# Shaping a minibinder for a DUF35 domain-containing protein

Our target is a DUF35 domain-containing protein from Halobacteriales, or possibly one domain of it: MSVMPTNKPIPTPTTEYEHQYWQRVANGDVCIAHCQACDHVYHPPRRYCPDCYSDEWEFESIAGTGTVYGYTSIHRPTQRFASDAPLVSAIITLDEGPRLMGRVACDSEAIAVGRRVRLDTSRLSSDNVRLTFKLLPK

We start from this 67-residue minibinder: QYEMTEEQFQELVQAAIDQGLSPEEAEQIAKKYVKKFEEKGGMPSESDFYLLREMVRLAAPGHDFHL

Modelled complex:
């Protein structure tokens, strides 16, 4: 079989590096990408820094604190079990700069844009890689 | 300086169609959230486009995103 090497398969570098990201999350270590050439921090991880195009970047563990950028009003999913805390889907701006999607454990009436949150890693495992944040006091 | 292409806008519209909206409703939702991002200081990166698409997908079933 003769393969023409000039037309590389389009790589899925976000898929490859996102797999590594999710493996770290499963171990309780949530990371962003930190470019070693220009110090830009970004998410999701990619082969090339979106700022300077260097491929010299490393995973960096987040502090876990951030600010609610936006959130949804979810009317249904949390009422099945009275003992479960409601979960609100939200976009969080990490203190490091990048934004990511997660869930905030709170009543929908308690959340607001600008509220401070902290990542809760206590439930992360190979069976649960969903990011959950807790509201910090006002 | 990042500006959304027509192809990217159509990806937002398609995300809403995939959730069961008519093309007309999907276009309205996509325009709504593009405008919301522009009002918060624009779309500073390609990574923000990914988040916008997910917001449109979540908003299409009748959920609203507060920004």
């Amino acid at each position: 079989m003769s393969v023409m090497p000039t037309n590389k398969p389009i790589p899925t570098p976000t898929t490859e590096y996102e797999h590594q990201y999710w493996q770290r999350v499963a171990n309780g270590d949530v990371c962003i990408a930190h470019c070693q050439a220009c110090d830009h921090v970004y998410h999701p991880p990619r082969r090339y820094c979106p700022d300077c195009y260097s491929d010299e970047w490393e995973f960096e563990s987040i502090a876990g604190t951030g600010t609610v950028y936006g959130y949804t009003s979810i009317h249904r999913p949390t009422q099945r079990f009275a003992s479960d805390a409601p979960l609100v889907s939200a976009i969080i701006t990490l203190d490091e700069g990048p934004r990511l999607m997660g869930r905030v454990a709170c009543d929908s009436e308690a959340i607001a844009v600008g509220r401070r949150v902290r990542l809760d890693t206590s439930r992360l495992s190979s069976d649960n890689v969903r990011l959950t944040f807790k509201l910090l006091p006002k | 300086q990042y500006e959304m292409t027509e192809e990217q806008f159509q990806e937002l519209v398609q995300a809403a169609i995939d959730q069961g909206l008519s093309p007309e409703e999907a276009e309205q939702i996509a325009k709504k959230y593009v405008k919301k991002f522009e009002e918060k200081g624009g779309m500073p990166s390609e990574s923000d486009f990914y988040l916008l698409r997910e917001m449109v997908r979540l908003a299409a079933p009748g959920h609203d995103f507060h920004l």

The site consists mostly of strands. The binder's third helix lays Leu51, Glu54, Met55 and Leu58 over a patch around the target's Ile91 and Met101, while its Glu46 and Asp48 form salt bridges with target Arg46 and Arg99. The binder's tail follows the target strand from Tyr69 to Ile74, making backbone hydrogen bonds, and binder residues Phe37, Lys40 and Leu67 gather around Tyr69.

All structures here are computed, and each effect reflects a prediction model's assessment of the interface rather than a measurement. We compare each candidate with the best design so far, which we call the reference.

## Asp64Ser/Phe65Val

We begin in the binder's tail. Asp64 shares a backbone hydrogen bond with target Ser73, and Phe65 nestles among the target's Gly70, Tyr71, Thr72, Ile91 and Met101. With serine and valine in their places, the candidate is predicted to bind more weakly. It has no reliable pose to inspect. Losing the broad ring is a plausible cause, but we cannot separate the two mutations.

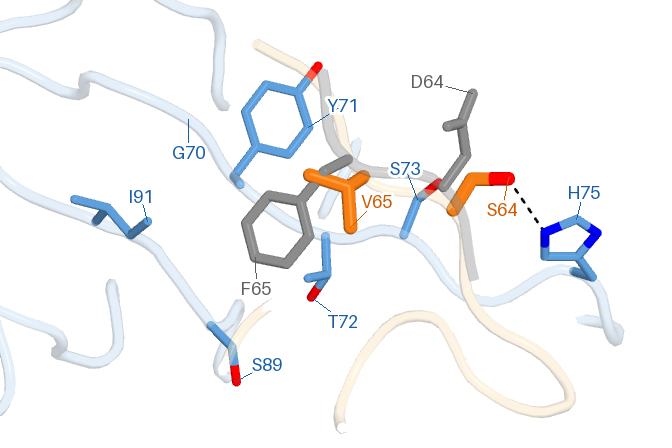
Asp64Ser/Phe65Val near target Tyr71, Thr72, Ser73 and Ile91, with old side chains in gray, new ones in orange and target residues in blue. The close-ups each come from a single predicted structure, whose polar contacts are dashed; a bond that most other predictions lack is treated as absent in the text.

## Lys40Tyr

Lys40 sits in a binder loop and leans against target Tyr69. When it becomes tyrosine, the modelled interaction gets much weaker, and the binder's placement turns uncertain. Pairing two aromatic rings sounds attractive, but this spot may need the flexibility or the charge of lysine.

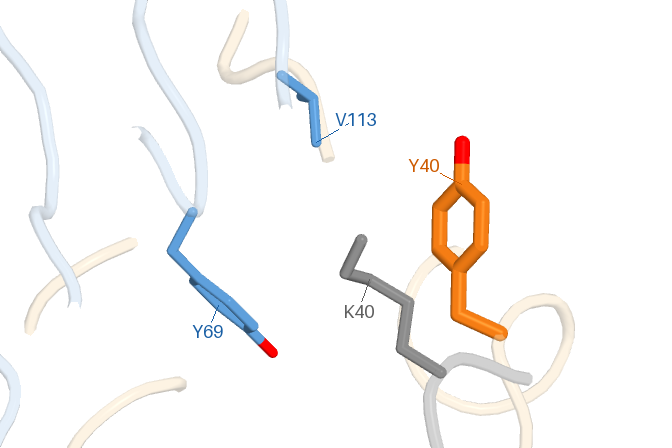
Lys40Tyr beside target Tyr69 and Val113.

## Lys40Val/Asp48Trp

This candidate puts valine in place of the lysine at target Tyr69, and tryptophan in place of the third-helix aspartate that pairs with target Arg99. The predicted effect is strongly negative. No trustworthy arrangement emerges. Valine has less reach than lysine and tryptophan cannot form a salt bridge, so either mutation could be responsible.

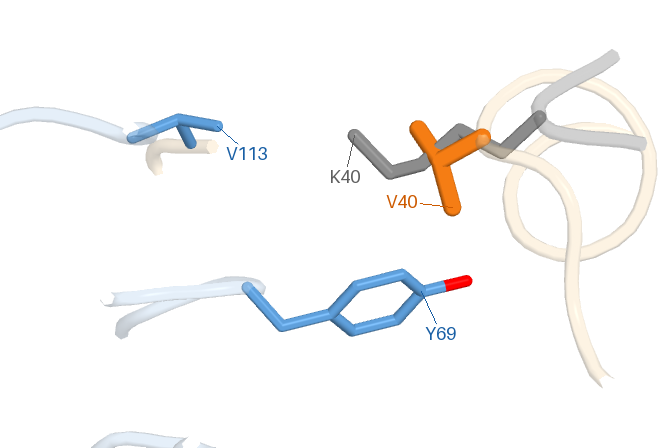
Lys40Val near target Tyr69 and Val113, with the candidate laid onto the reference pose.

## Lys40Phe

Now binder Lys40 changes alone, offering target Tyr69 a phenylalanine ring. This candidate is expected to be a far weaker binder, and its pose is unresolved. Since phenylalanine fares like tyrosine, the hydroxyl is unlikely to be the problem. A rigid ring, or the loss of lysine itself, would explain both.

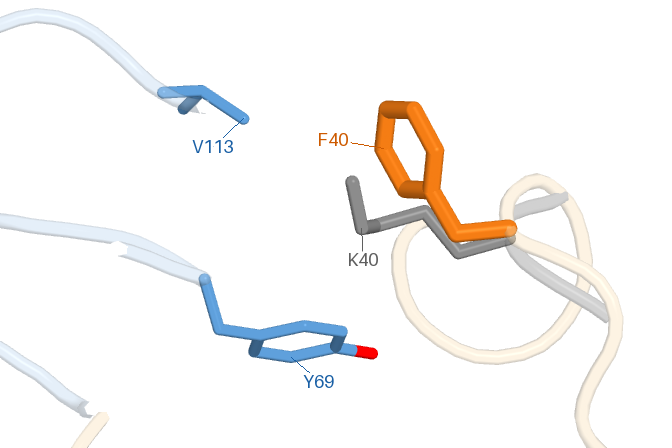
Lys40Phe superimposed on the reference pose, with target Tyr69 and Val113.

## Phe65Gln

Back in the tail, binder Phe65 spans the target's Gly70 to Thr72 stretch and the nonpolar Ile91 and Met101. Changing it to glutamine is computed to be highly unfavorable. We cannot say where the glutamine goes, but a polar amide is probably a poor substitute for a ring on such a greasy surface.

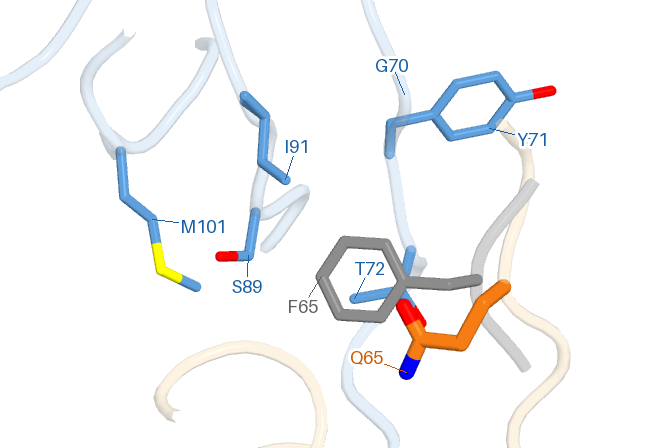
Phe65Gln among target Gly70, Tyr71, Thr72, Ile91 and Met101.

## Phe65Met

What about methionine at the same binder position, facing the same target patch? The candidate is predicted to bind more weakly than the reference, though the loss is smaller than with glutamine. Its pose is also uncertain. The ordering suggests that nonpolar character helps, and that the flat shape of phenylalanine adds something more.

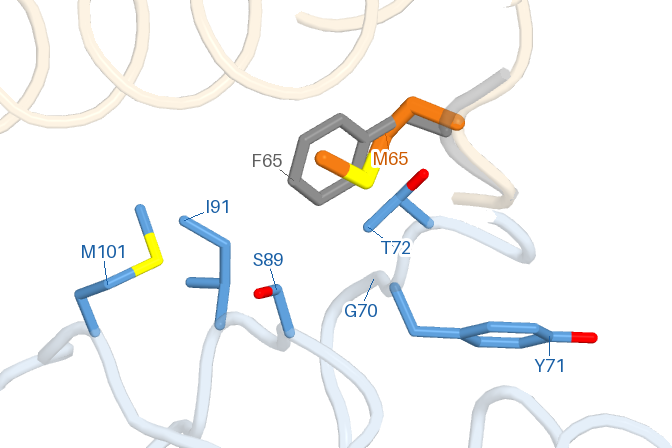
Phe65Met with target Tyr71, Thr72, Ser89, Ile91 and Met101.

## Asp48Ile

Here isoleucine replaces binder Asp48, the salt-bridge partner of target Arg99. The modelled interaction gets weaker. Isoleucine finds no lasting contact with the target, so the binder apparently gives up a charge pair and receives nothing in return.

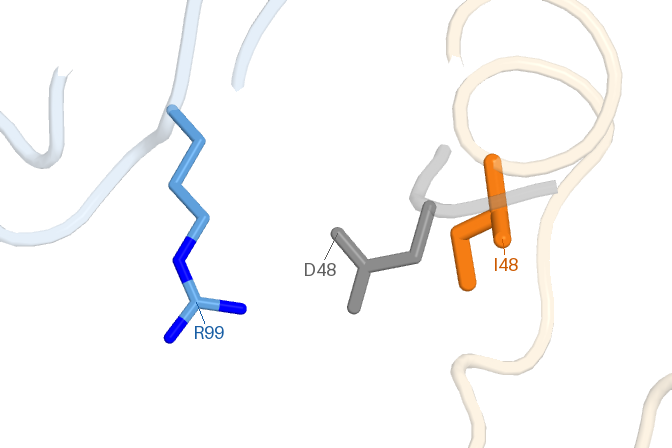
Asp48Ile opposite target Arg99.

## Ser47Leu/Leu51Trp

Both mutations enlarge side chains on the binder's third helix. Ser47 only grazes target His43 and Pro44, while Leu51 rests against target Ile91, Arg99 and Leu100. Together, their predicted effect is negative. Crowding is a reasonable guess, but with two changes and no dependable pose we cannot locate the trouble.

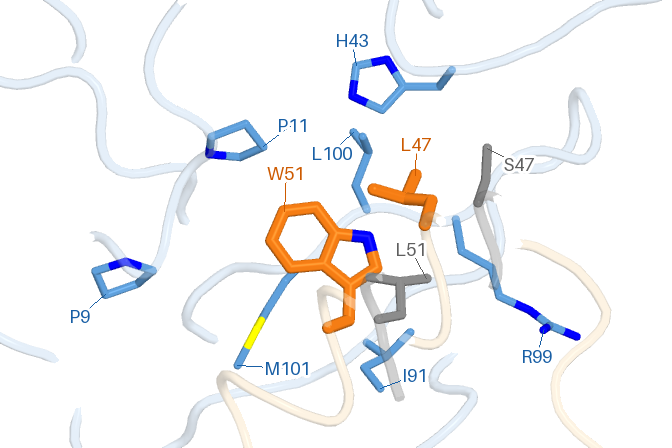
Ser47Leu/Leu51Trp with target His43, Ile91, Arg99, Leu100 and Met101.

## Lys40Ile

Isoleucine puts a branched, nonpolar side chain where binder Lys40 meets target Tyr69. We get a design that is expected to be a weaker binder, although it suffers less than the aromatic versions. Its placement is unclear. Taken together, the substitutions suggest that hydrophobicity cannot stand in for lysine's long, charged chain. The starting design remains the reference.

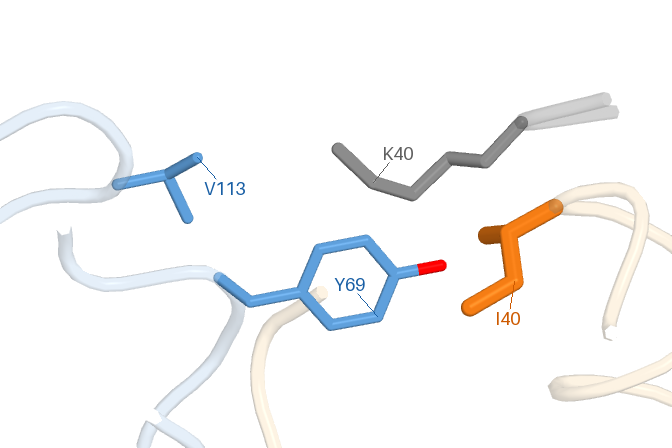
Lys40Ile next to target Tyr69 and Val113.

## Phe37Ile/Asp64Glu

Phe37, on the binder's second helix, lies against target Tyr69, and Asp64 in the tail bonds through its backbone to target Ser73. With isoleucine and glutamate there, the candidate is predicted to bind more tightly, and it becomes the reference.

Ile37 only brushes Tyr69, and the backbone of Glu64 bonds to target Thr72. Binder Lys40 gains a hydrogen bond to the Tyr69 backbone, and binder Met55 reaches target Thr72 and Ser89. Meanwhile, binder Glu46 loses its salt bridge and Phe65 its contact with Thr72. The binder may settle better along the strand, though neither mutation can take the credit alone.

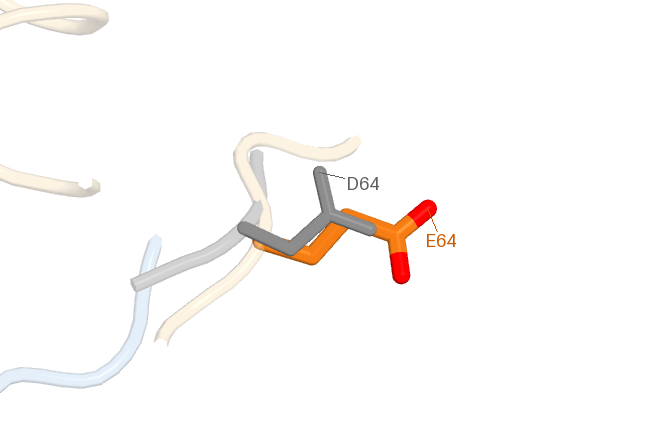
Asp64Glu, with no target residue near enough to be drawn.

## Glu54Tyr

Carrying both mutations forward, we turn to Glu54, which touches target Met101 from the binder's third helix. Tyrosine here leaves predicted binding about the same, so the reference stands. The ring keeps the Met101 contact. Binder Asp48 adds packing against target Arg99, while binder Leu51 loses a contact it has with Met101 in the reference. These small shifts may cancel.

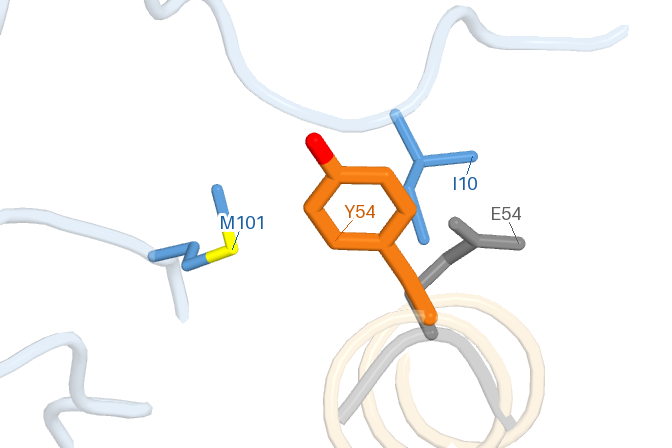
Glu54Tyr with target Ile10 and Met101.

## His63Asp

In the reference, His63 of the binder's tail hydrogen-bonds to the backbone of target Ser73 and lies against Ser73 and His75. With aspartate, the modelled interaction gets far weaker. Asp63 touches target Ser73 and Ile74 but lacks that hydrogen bond. Its neighbors adjust too: Glu64 gains a backbone bond with Ser73, and Phe65 trades target Gly70 for Thr72. Histidine can donate a hydrogen bond where a carboxylate cannot, which may explain the loss.

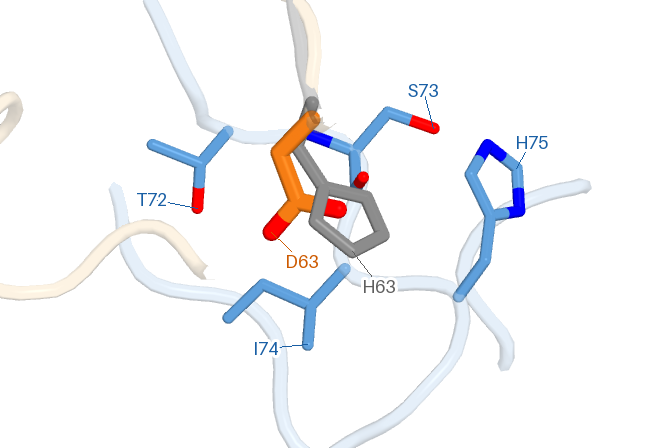
His63Asp alongside target Thr72, Ser73, Ile74 and His75.

## Ile29Leu/Leu51Ala

Ile29, on the binder's second helix, has no regular partner on the target, whereas Leu51 contacts target Ile91, Arg99, Leu100 and Met101. Changing them to leucine and alanine is computed to be very unfavorable.

Leu29 stays out of the interface, and Ala51 keeps only Ile91. Binder Met55 loses target Thr72, Ser89 and Met101. The binder regains the Glu46 salt bridge and brings Tyr50 against target Pro44, but these do not compensate. Alanine may be too small to seat the helix, though an effect of Leu29 on the fold remains possible.

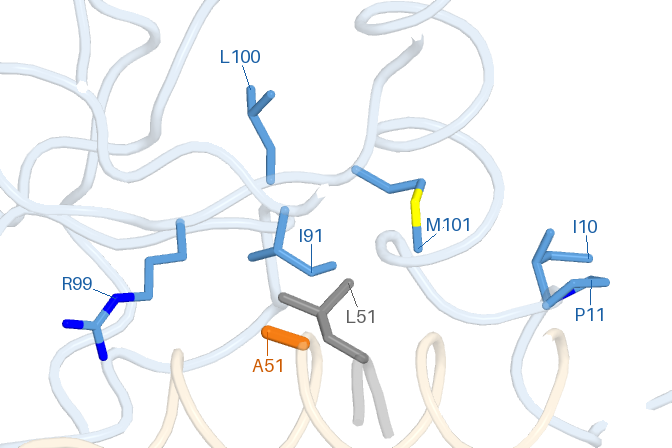
Leu51Ala facing target Ile91, Arg99, Leu100 and Met101.

## Ser45Tyr

Ser45 lies in the binder loop just before the third helix and makes no consistent contact with the target. The predicted effect of tyrosine here is positive, and we carry it forward in the reference. Tyr45 hydrogen-bonds to the target's His40 and Asp51 and rests against both, as well as Pro50, while binder Leu51 lets go of target Met101. The likely benefit is that a long side chain reaches surface that serine leaves unused.

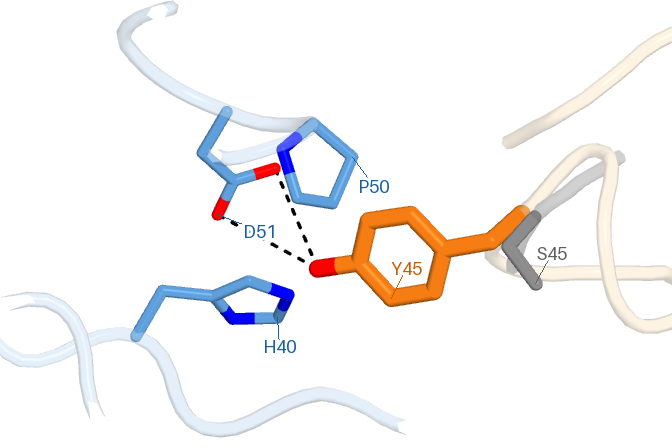
Ser45Tyr with target His40, Pro50 and Asp51.

## Leu58Ser/His63Leu

Leu58, on the binder's third helix, covers target Met101, and binder His63 now only skims target Thr72, Ser73 and His75. With serine and leucine in their places, the candidate is predicted to bind much more weakly. Ser58 makes only glancing contacts with target Ser73, Ile74, Ser89 and Met101, and Leu63 has no stable partner. Binder Leu51 regains Met101, but Met55 loses Ser89 and Phe65 loses target Gly70 and Tyr71. Helix and tail both seem to loosen, and either mutation could contribute.

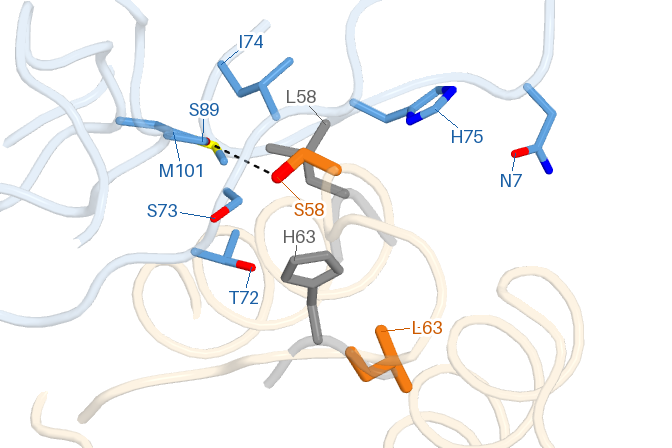
Leu58Ser/His63Leu near target Thr72, Ser73, Ile74, His75, Ser89 and Met101.

## Leu67Tyr

Leu67 closes the binder chain and sits against target Tyr69. Making it tyrosine has a large negative predicted effect. The new ring still touches Tyr69, but binder Lys40 loses its hydrogen bond to that residue's backbone, and binder Tyr45 loses its bond to target His40 and its contact with Pro50. The bulkier ring may nudge the binder out of position, though the local contact alone does not explain so large a drop.

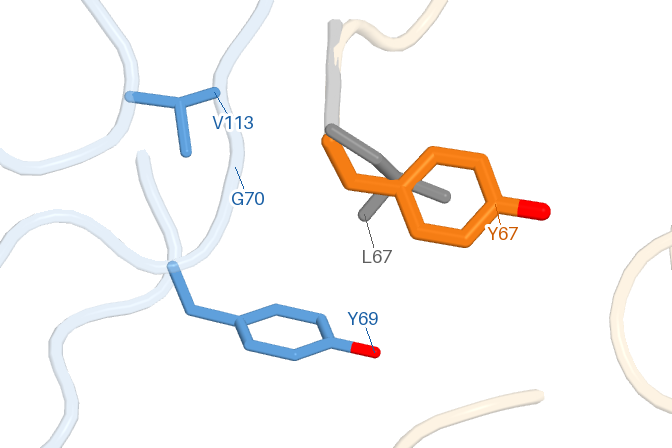
Leu67Tyr beside target Tyr69, Gly70 and Val113.

## Leu51Val

Valine shortens binder Leu51, which in the reference meets target Ile91, Arg99 and Leu100. This candidate is expected to be a stronger binder and takes over as the reference.

Val51 touches only Ile91, and the pose shifts. Binder Ile37 now presses on target Tyr69, the backbone of Lys40 bonds to that same tyrosine, and the backbone of binder Gly42 bonds to target Arg99. Binder Tyr45 leaves target His40 and Pro50. Valine may be small enough to let the binder reseat while keeping nonpolar bulk that alanine lacks.

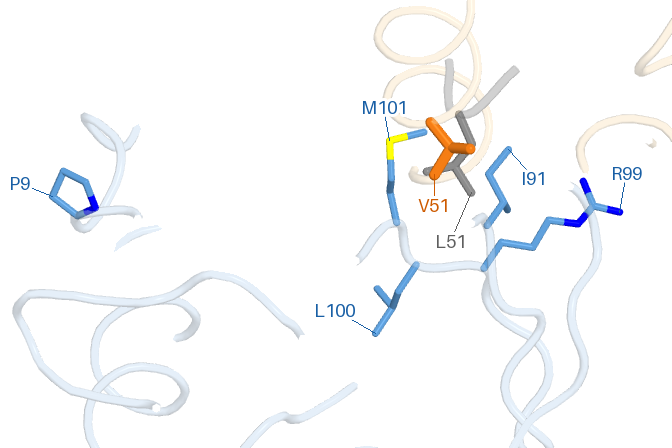
Leu51Val with target Pro9, Ile91, Arg99, Leu100 and Met101.

## Phe37Ile/Ser45Tyr/Leu51Val/Asp64Glu

The best design overall carries these four mutations and is predicted to bind far more tightly than the start, with a confidently modelled interface: QYEMTEEQFQELVQAAIDQGLSPEEAEQIAKKYVKKIEEKGGMPYESDFYVLREMVRLAAPGHEFHL

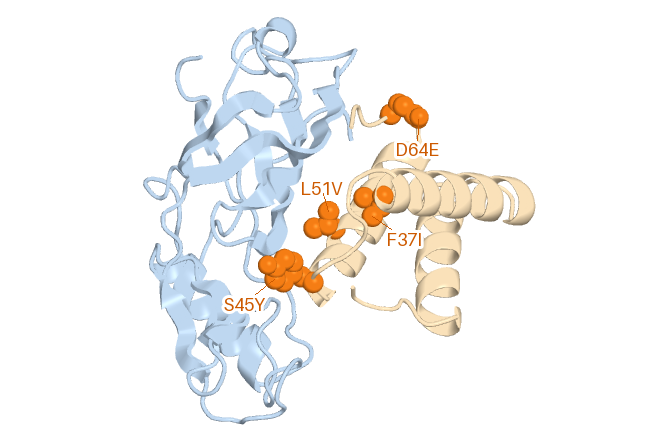
The whole complex, with the target in pale blue, the binder in pale orange and the side chains of Phe37Ile/Ser45Tyr/Leu51Val/Asp64Glu as orange spheres.

So what does this target want from a binder? The predictions favor a tail that hydrogen-bonds through its backbone to target Tyr71 and Thr72, with Phe65 reaching across to Ile91 and Met101. They prefer that ring to methionine and especially to glutamine, and histidine to aspartate at binder position 63. Around target Tyr69, they favor the binder's Lys40 and Leu67, with aromatic replacements best avoided at both. Ile37 and Glu64 are supported only as a pair.

On the binder's third helix, the predictions favor an acidic residue at 48 opposite target Arg99 and a compact, nonpolar valine at 51 against target Ile91. Position 54 accepts glutamate or tyrosine. Alanine or tryptophan at 51 and serine at 58 call for caution, although each appears only alongside another mutation.

At the rim, the predictions favor tyrosine over serine at binder position 45, where the ring ends up against target Tyr42, Gly97 and Pro98. Its partners change as the binder shifts, so each side chain is best judged by its effect on the whole modelled interface.